# Fitting a minibinder to the pocket and rim of an Fe2OG dioxygenase

The surface this binder covers is a pocket lined by β-strands, rich in aromatic side chains and rimmed by loops carrying several charged residues. It belongs to an Fe2OG dioxygenase domain-containing protein. The 64-residue helical minibinder lays its first helix and the following loop along the rim, while its third helix and tail reach inside.

Target sequence: MINLEKIARHHLHHQPFRWAQVDGLYSPQDAAALAETYPCDHFKVVKGYGGEKDYEYEARQLIAMTTGQVVNPQALSPHWMALAQDLRSSAYRQALSALTGLDLSVAPMEVNLFHYGPGANLGPHPDLADKVVTHILYFNDSWNPARGGCLQILGSRDPDSVFEQIPPVVGNSAVLVRSDTSWHAVSRVVDDSPVSRRSITVTFYRPGSTSSMWPEGDDTPLHDYSPHRQGVTHGGAGWYA

Starting binder: MELSEEDEEAERETAAAFYEFLTDVPRLTSKEAIERFQQDPNFAELAKGRGELLRLFIQTNLMV

Backbone model:
């Protein structure tokens, strides 16, 4: 499903840090199907502190770091199952290793879905040193950049140092190689947005890292730490159906 | 038991302080960041008893 040659043959930018925008990941038919069938099951409300104000978004496991297996596969569309299996493959890791010049063959890896509603943002940060490479894949069928919700590649911690913006349109993706200067952000989704930002994040960690969104051996931590739950405002009644 | 309004405000203050701390010292791993924040004289009282909050913050706010 994923056009791995698009990843493997791509080149990193070196300014302001090592990153790439890799597009054309799917055939037009596969891209449309992935956007239409973006998973709506087993999401949990996550309370975020984005530096300026509180916000809520939803997160769902796709591939667990501890088992390397697809999580809750029974509701995934055939297209999403095929994507998940590609992400588990050694060929995918080889393609990213070729692009980044890093050996990702045995790096701890997890894949999570993120569903960002109105008001969601992520302030400038370079990621903690646990992360080595992040590949963010997007799943909106279209997106108006005036609504925010774009990945921002930053020249520094200054939020105005925007070098490039990447909208969350299906078939597009970003690869970030972590460094002390790999500043990036997600621009705020406007409060009246009729649609949510839809993505997955494939995270590769340093060998031996125990960092994960889902702590090993604890089935309940996000349930216990979501002190209130609100519905996600994302374009109306049919989004979970 | 649900958090009181005072406890919710304390959590927001802790998360905001931790975000500021992380942006000043980006070379740290998650474990190092939590340990140093909890041991920093400027933040130790605010961070007291909040190790789980700090781990959740990293998991939910720095996972792009």
């Amino acid at each position: 499903m994923i056009n791995l040659e698009k990843i493997a043959r791509h080149h990193l930018h070196h300014q302001p840090f090592r990153w790439a925008q890799v597009d054309g990941l799917y055939s037009p038919q596969d891209a449309a199907a992935l956007a239409e069938t973006y998973p709506c099951d087993h999401f949990k409300v996550v309370k975020g502190y984005g530096g300026e104000k509180d916000y809520e978004y939803e997160a769902r496991q796709l591939i667990a770091m501890t088992t390397g297996q697809v999580v809750n596969p029974q509701a995934l569309s055939p297209h999403w199952m095929a994507l998940a299996q590609d992400l588990r493959s050694s060929a995918y890791r080889q393609a990213l290793s070729a692009l980044t010049g890093l050996d990702l063959s045995v790096a701890p890896m997890e894949v999570n879905l993120f569903h960002y509603g109105p008001g969601a943002n992520l302030g400038p940060h370079p990621d903690l040193a646990d992360k080595v490479v992040t590949h963010i894949l997007y799943f909106n069928d279209s997106w108006n950049p005036a609504r925010g919700g774009c990945l921002q590649i930053l020249g520094s911690r200054d939020p105005d140092s925007v070098f490039e913006q990447i909208p969350p349109v299906v078939g597009n993706s970003a690869v970030l190689v972590r460094s002390d200067t790999s500043w990036h952000a997600v621009s705020r989704v406007v409060d009246d947005s009729p649609v949510s930002r839809r993505s997955i994040t494939v995270t590769f960690y340093r060998p031996g890292s125990t960092s994960s969104m889902w702590p090993e051996g604890d089935d309940t931590p996000l349930h216990d730490y979501s002190p209130h739950r609100q519905g996600v405002t994302h374009g109306g009644a049919g989004w979970y159906a | 038991m649900e958090l009181s309004e005072e406890d919710e405000e304390a959590e927001r203050e802790t998360a905001a302080a931790f975000y500021e701390f992380l942006t000043d010292v980006p070379r740290l791993t998650s474990k190092e960041a939590i340990e140093r924040f909890q041991q920093d004289p400027n933040f130790a009282e605010l961070a007291k008893g909040r190790g789980e909050l700090l781990r959740l913050f990293i998991q939910t706010n720095l996972m792009v």

All structures and outcomes here are computed, with no measurement behind them. Each step changes the parent, meaning the best design so far, and its substitutions carry forward only if the variant ranks higher.

## The rim loop and the tail

Step 1 changes binder threonine 29 to phenylalanine. My read of the prediction is a large loss in affinity. Thr29 rests against target Asp130, whereas the variant has no reliable placement. A bulky ring plausibly fits poorly beside that charged rim.

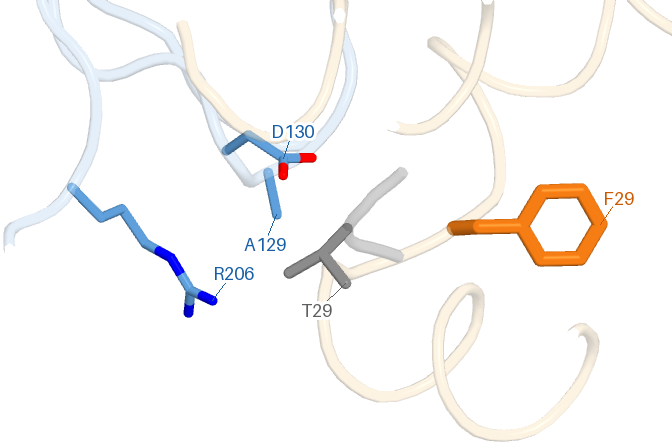
Threonine 29 to phenylalanine, overlaid on the parent's pose, with the old side chain gray, the new one orange and target Ala129, Asp130 and Arg206 blue. Here and below, any dashes link polar atoms that lie close in one sampled model; the text follows the consensus of the predictions, so the two can differ.

Step 2, asparagine 61 to valine plus valine 64 to serine, should leave predicted binding about the same. Binder position 61 gives up hydrogen bonds to target Tyr49 and Tyr55, while Ser64 stays against target Ile136 and gains a hydrogen bond to His184. The changes may offset each other.

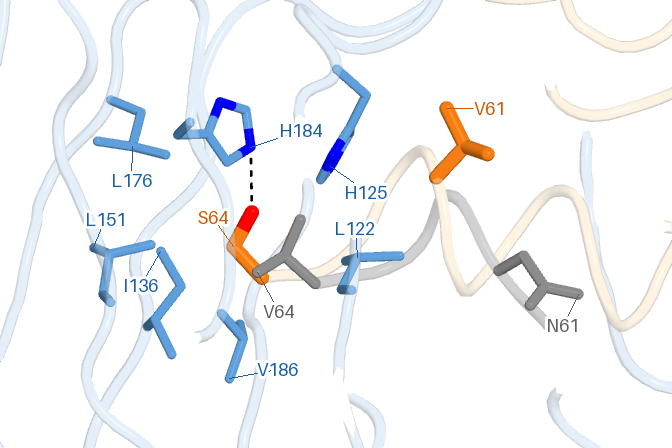
Asparagine 61 to valine and valine 64 to serine, near target His125, Ile136 and His184.

## The first helix and neighboring rim

Step 3 combines tyrosine 19 to phenylalanine with alanine 33 to serine. According to the prediction, this variant binds far worse than the parent. Phenylalanine lacks the hydroxyl that Tyr19 offers to the backbone of target Pro124. That could matter, but the variant's pose is uncertain, and position 33 may contribute despite having no steady target contact in the parent.

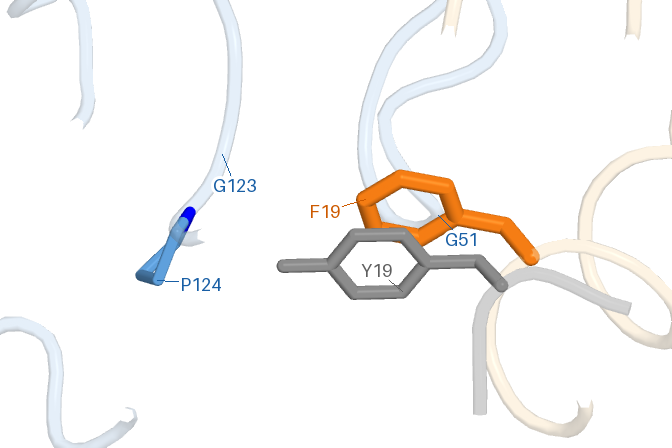
Tyrosine 19 to phenylalanine, beside target Gly51, Gly123 and Pro124.

For step 4, leucine 28 to valine with threonine 29 to histidine, I read the prediction as a large drop in affinity. Binder Leu28 pairs backbone to backbone with target Ala129, and the variant finds no dependable pose. A β-branched valine might distort that pairing, or histidine might crowd target Asp130.

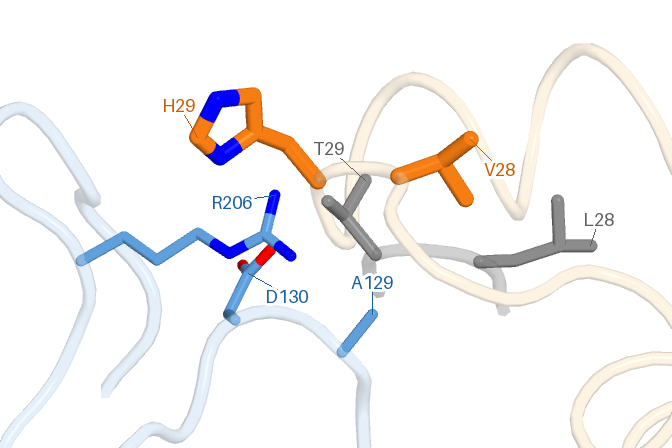
Leucine 28 to valine and threonine 29 to histidine, beside target Ala129 and Asp130.

Step 5, threonine 23 to serine with leucine 56 to valine, is expected to make binding much weaker. Binder Thr23 leans on target Trp183, while Leu56 has no consistent partner. Losing threonine's methyl group may loosen that packing, though the variant is placed too uncertainly to tell.

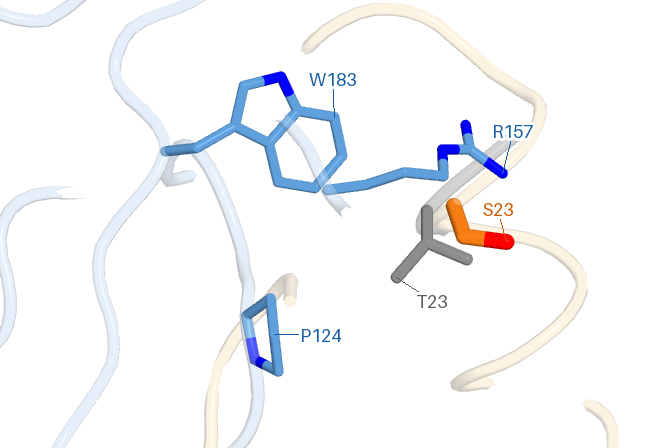
Threonine 23 to serine, overlaid on the parent's pose near target Pro124, Arg157 and Trp183.

## The third helix and the aromatic pocket

Step 6 changes glutamine 59 to phenylalanine, and the variant is predicted to bind far better than the parent. Gln59 hydrogen-bonds to the backbone of target Ser212 and touches Met213 and Pro215. Phe59 keeps the Met213 contact and reaches target Tyr57, Ala59 and Phe114. Burying a ring against this hydrophobic wall probably outweighs the lost hydrogen bond. Binder Glu11 and Leu53 also take over from Phe57 against target Tyr49. This variant becomes the parent.

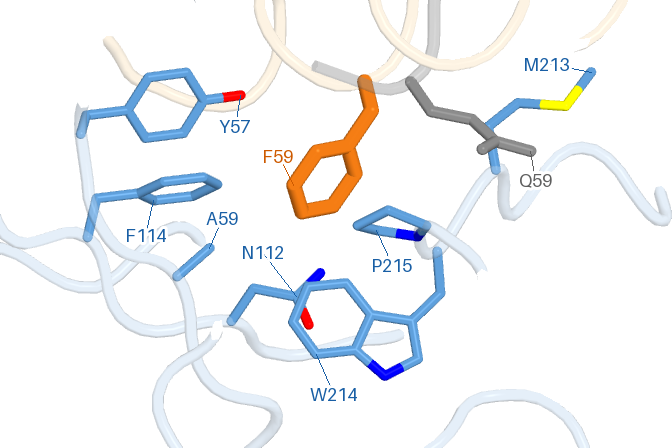
Glutamine 59 to phenylalanine, among target Tyr57, Ala59, Phe114 and Met213.

Step 7 pairs leucine 22 to isoleucine with arginine 55 to methionine. My read is a loss in predicted affinity. Ile22 still meets target Leu128, and Met55 picks up target Ser212, but binder Phe59 and Val64 lose touch with target Ala59 and Val186, respectively. The binder may sit less snugly in the pocket.

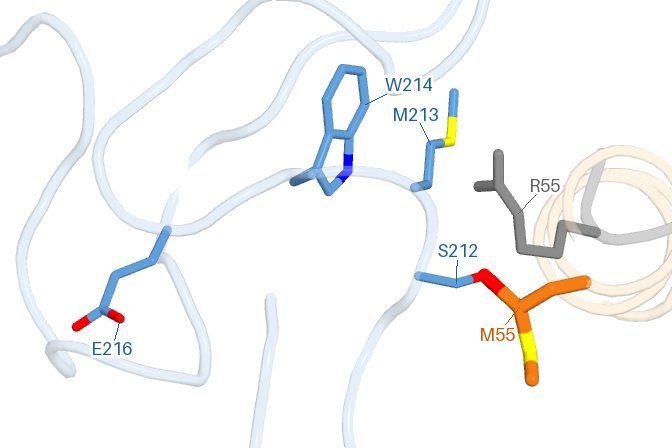
Arginine 55 to methionine, near target Ser212, Met213 and Glu216.

Step 8, leucine 28 to lysine with phenylalanine 59 to methionine, should weaken modelled binding greatly. No trustworthy pose emerges. Flexible methionine may fill the pocket less well than a flat ring, and lysine may unsettle the loop that pairs with target Ala129.

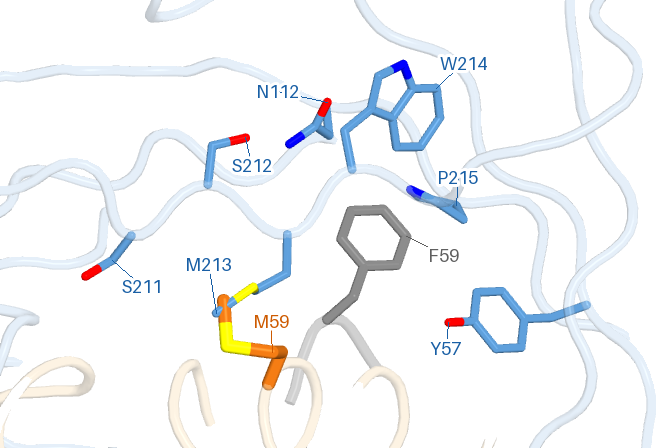
Phenylalanine 59 to methionine, overlaid on the parent's pose near target Tyr57, Met213 and Trp214.

Step 9 brings asparagine 61 to glutamine and leucine 62 to asparagine. The prediction has this variant binding better than the parent. In the parent, the backbone of binder Asn61 hydrogen-bonds to target Lys131; that of Gln61 bonds to target His125 instead. Asn62 trades leucine's packing against target Phe114 and Lys131 for a hydrogen bond to that lysine, keeping its backbone bond to target Thr201. An amide plausibly suits the charged neighbor, although neither substitution is tested alone. Both carry forward.

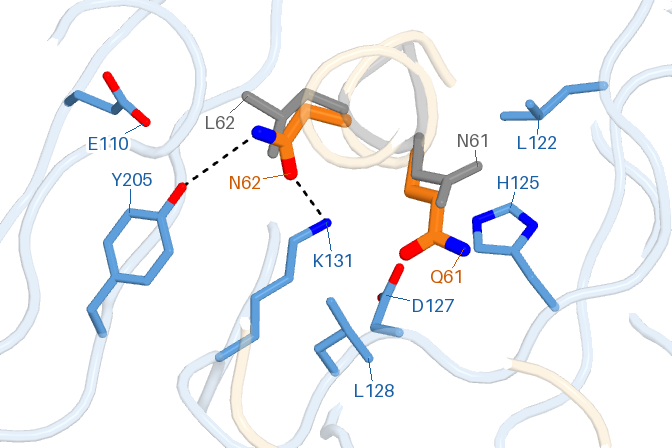
Asparagine 61 to glutamine and leucine 62 to asparagine, near target His125, Lys131 and Tyr205.

## The edges of the interface

In step 10, leucine 3 to glutamate with glutamate 52 to aspartate, I read a large computed loss in affinity. Neither original residue holds the target steadily, and Asp52 only grazes target Leu222. Binder Tyr19 loses target Pro124, and binder Phe59 loses target Ala59, but these indirect changes don't readily explain so large a drop.

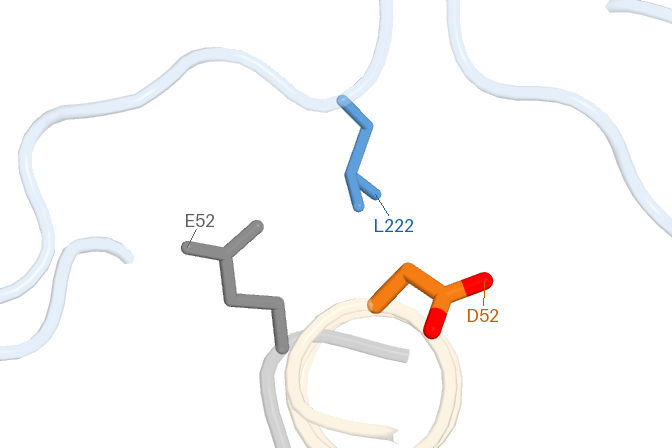
Glutamate 52 to aspartate, beside target Leu222.

Step 11, arginine 12 to lysine with threonine 29 to arginine, is expected to leave binding far weaker. Binder Arg12 forms a salt bridge with target Asp54, and Thr29 nestles against target Ala129 and Asp130. The variant cannot be placed with confidence. Lysine may lack the reach, or arginine may be too large for the rim despite its complementary charge.

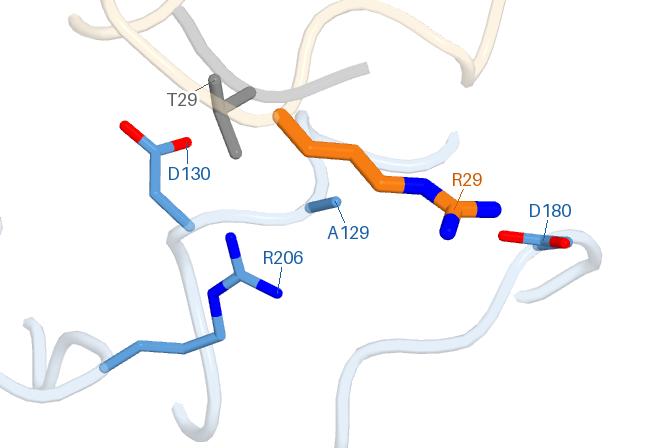
Threonine 29 to arginine, overlaid on the parent's pose near target Asp130, Asp180 and Arg206.

Step 12 combines tyrosine 19 to glutamine with serine 30 to tryptophan, and is predicted to bind far worse than the parent. Tyr19 contacts target Pro124, while Ser30 hydrogen-bonds to target Asp130 through both backbone and side chain. The new pose is unresolved, but removing a ring and replacing a small hydroxyl group with an indole could disrupt both sites.

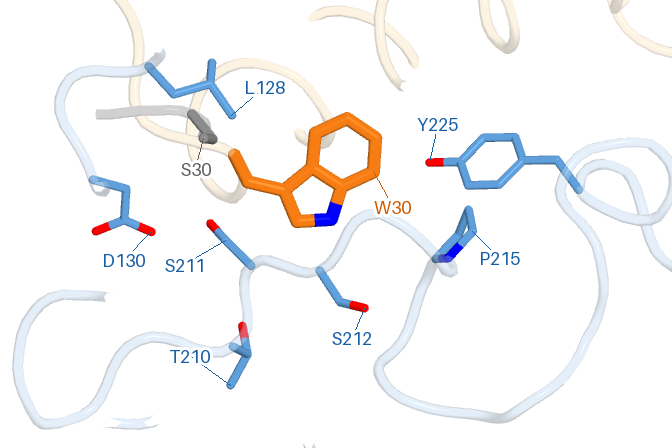
Serine 30 to tryptophan, near target Leu128, Asp130 and Ser211.

## The pocket walls

My read on step 13, leucine 56 to phenylalanine, is no real difference in predicted affinity. Leu56 touches target Leu222, and the ring adds target Val46, His223 and Tyr225. Meanwhile, binder Tyr19 leaves target Pro124, and binder Glu20 loses its salt bridge to target Arg157. Extra packing here seems to be paid for along the first helix.

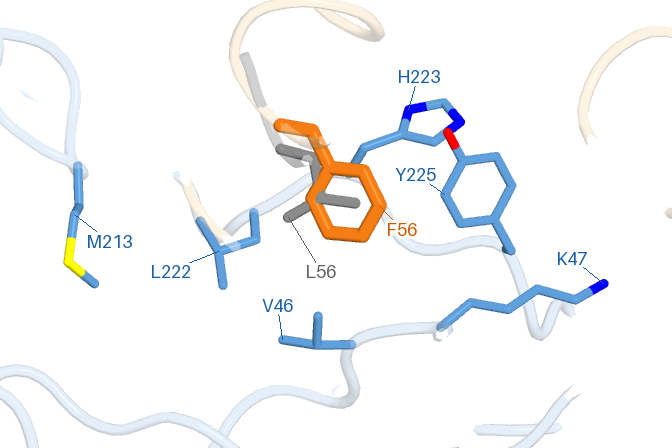
Leucine 56 to phenylalanine, among target Val46, Leu222, His223 and Tyr225.

Step 14, glutamate 8 to methionine with methionine 63 to leucine, should make modelled binding weaker. Met8 merely brushes target Lys47, where Glu8 forms a salt bridge. Leu63 retains methionine's contacts with target Tyr57, Phe114 and Tyr116 and adds Tyr55. I suspect the lost charge pair, though branched leucine could also fit less comfortably.

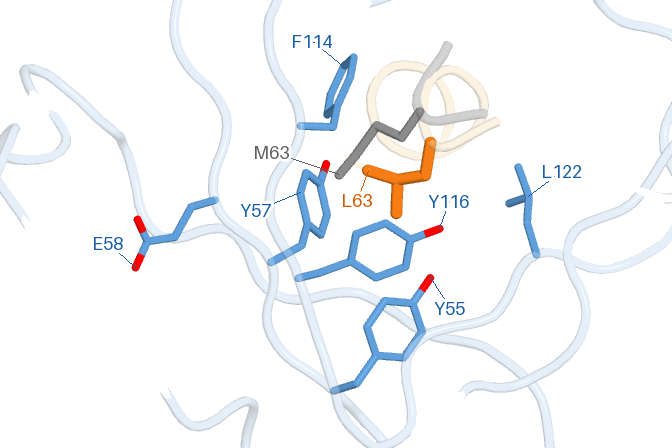
Methionine 63 to leucine, among target Tyr55, Tyr57, Phe114 and Tyr116.

## From the rim loop back into the pocket

Step 15 introduces valine 25 to asparagine and arginine 27 to histidine. According to the prediction, the variant binds better than the parent. Position 25 goes from no steady contact to a glancing one with target Leu128. Position 27 surrenders its salt bridge to target Asp180 and only skims Ala129, Arg178 and Asp180 there. The contacts don't explain the gain, but both substitutions join the parent.

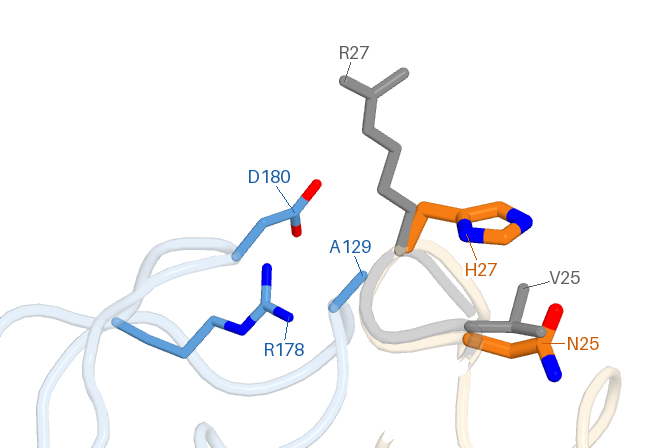
Valine 25 to asparagine and arginine 27 to histidine, near target Ala129, Arg178 and Asp180.

For step 16, alanine 15 to phenylalanine, my read is a predicted loss in affinity. Either side chain touches target Tyr49, but with the ring present, binder Leu53 loses that tyrosine and binder Thr60 loses its hydrogen bond and packing with target Tyr57. The added bulk probably nudges the third helix away.

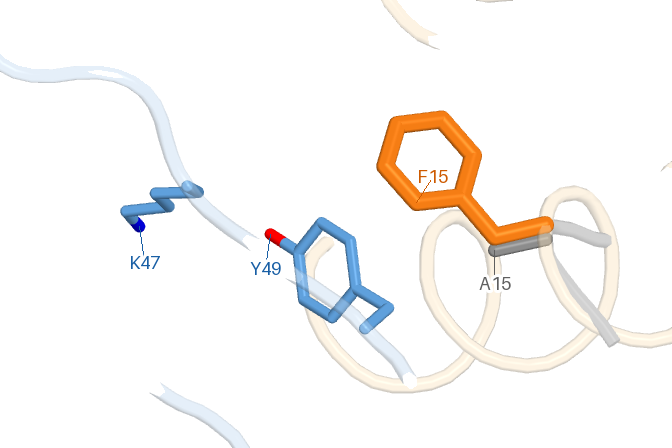
Alanine 15 to phenylalanine, beside target Lys47 and Tyr49.

Step 17, phenylalanine 59 to aspartate with methionine 63 to leucine, is expected to weaken binding sharply. Binder Phe59 contacts target Ala59, Phe114, Met213, Trp214 and Pro215; aspartate keeps only Met213. Leu63 loses target Tyr55 and Leu122, along with the backbone hydrogen bond to Tyr116. A short, charged side chain likely suits this hydrophobic pocket poorly, though both substitutions may contribute.

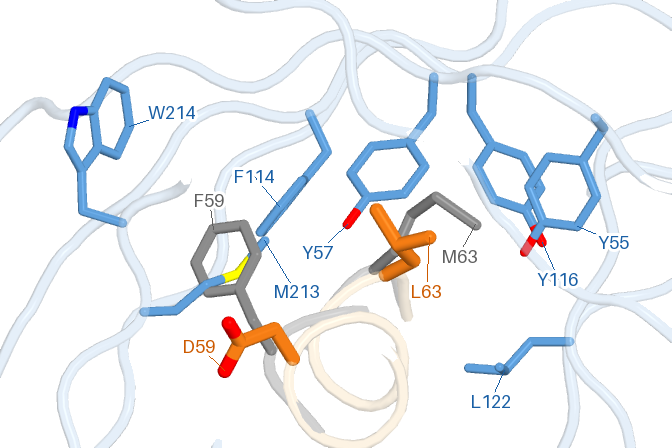
Phenylalanine 59 to aspartate and methionine 63 to leucine, near target Tyr57, Phe114, Tyr116 and Met213.

## The interface as a whole

The best design is the step 15 variant, predicted to bind far better than the start. It carries Asn25, His27, Phe59, Gln61 and Asn62.

Final binder: MELSEEDEEAERETAAAFYEFLTDNPHLTSKEAIERFQQDPNFAELAKGRGELLRLFIFTQNMV

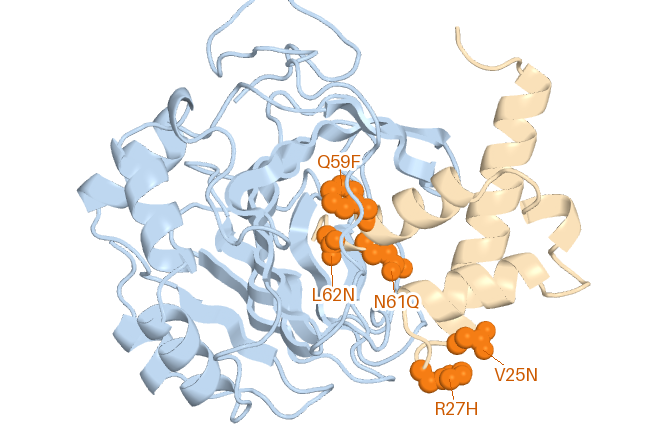
The final complex, with the target pale blue, the binder pale orange and side chains that differ from the start as orange spheres.

Inside the pocket, the predictions most clearly favor an aromatic ring at binder position 59, against target Phe114 and Met213. They also favor the amide pair Gln61 and Asn62 near target His125 and Lys131, and flexible Met63 among the target's aromatic residues. Binder position 64 appears more tolerant.

Along the rim, they favor a small binder residue at 15 and the polar pair Asn25 and His27. Evidence from paired substitutions also supports keeping binder Glu8 and Arg12 as charged partners, Tyr19 and Thr23 for packing, Leu28 in the loop and Ser30 for hydrogen bonding to target Asp130. The main things they suggest avoiding are bulk at binder positions 15 and 30, an acidic residue at 59, and enlarging Thr29, since every variant that does so is predicted to bind far worse.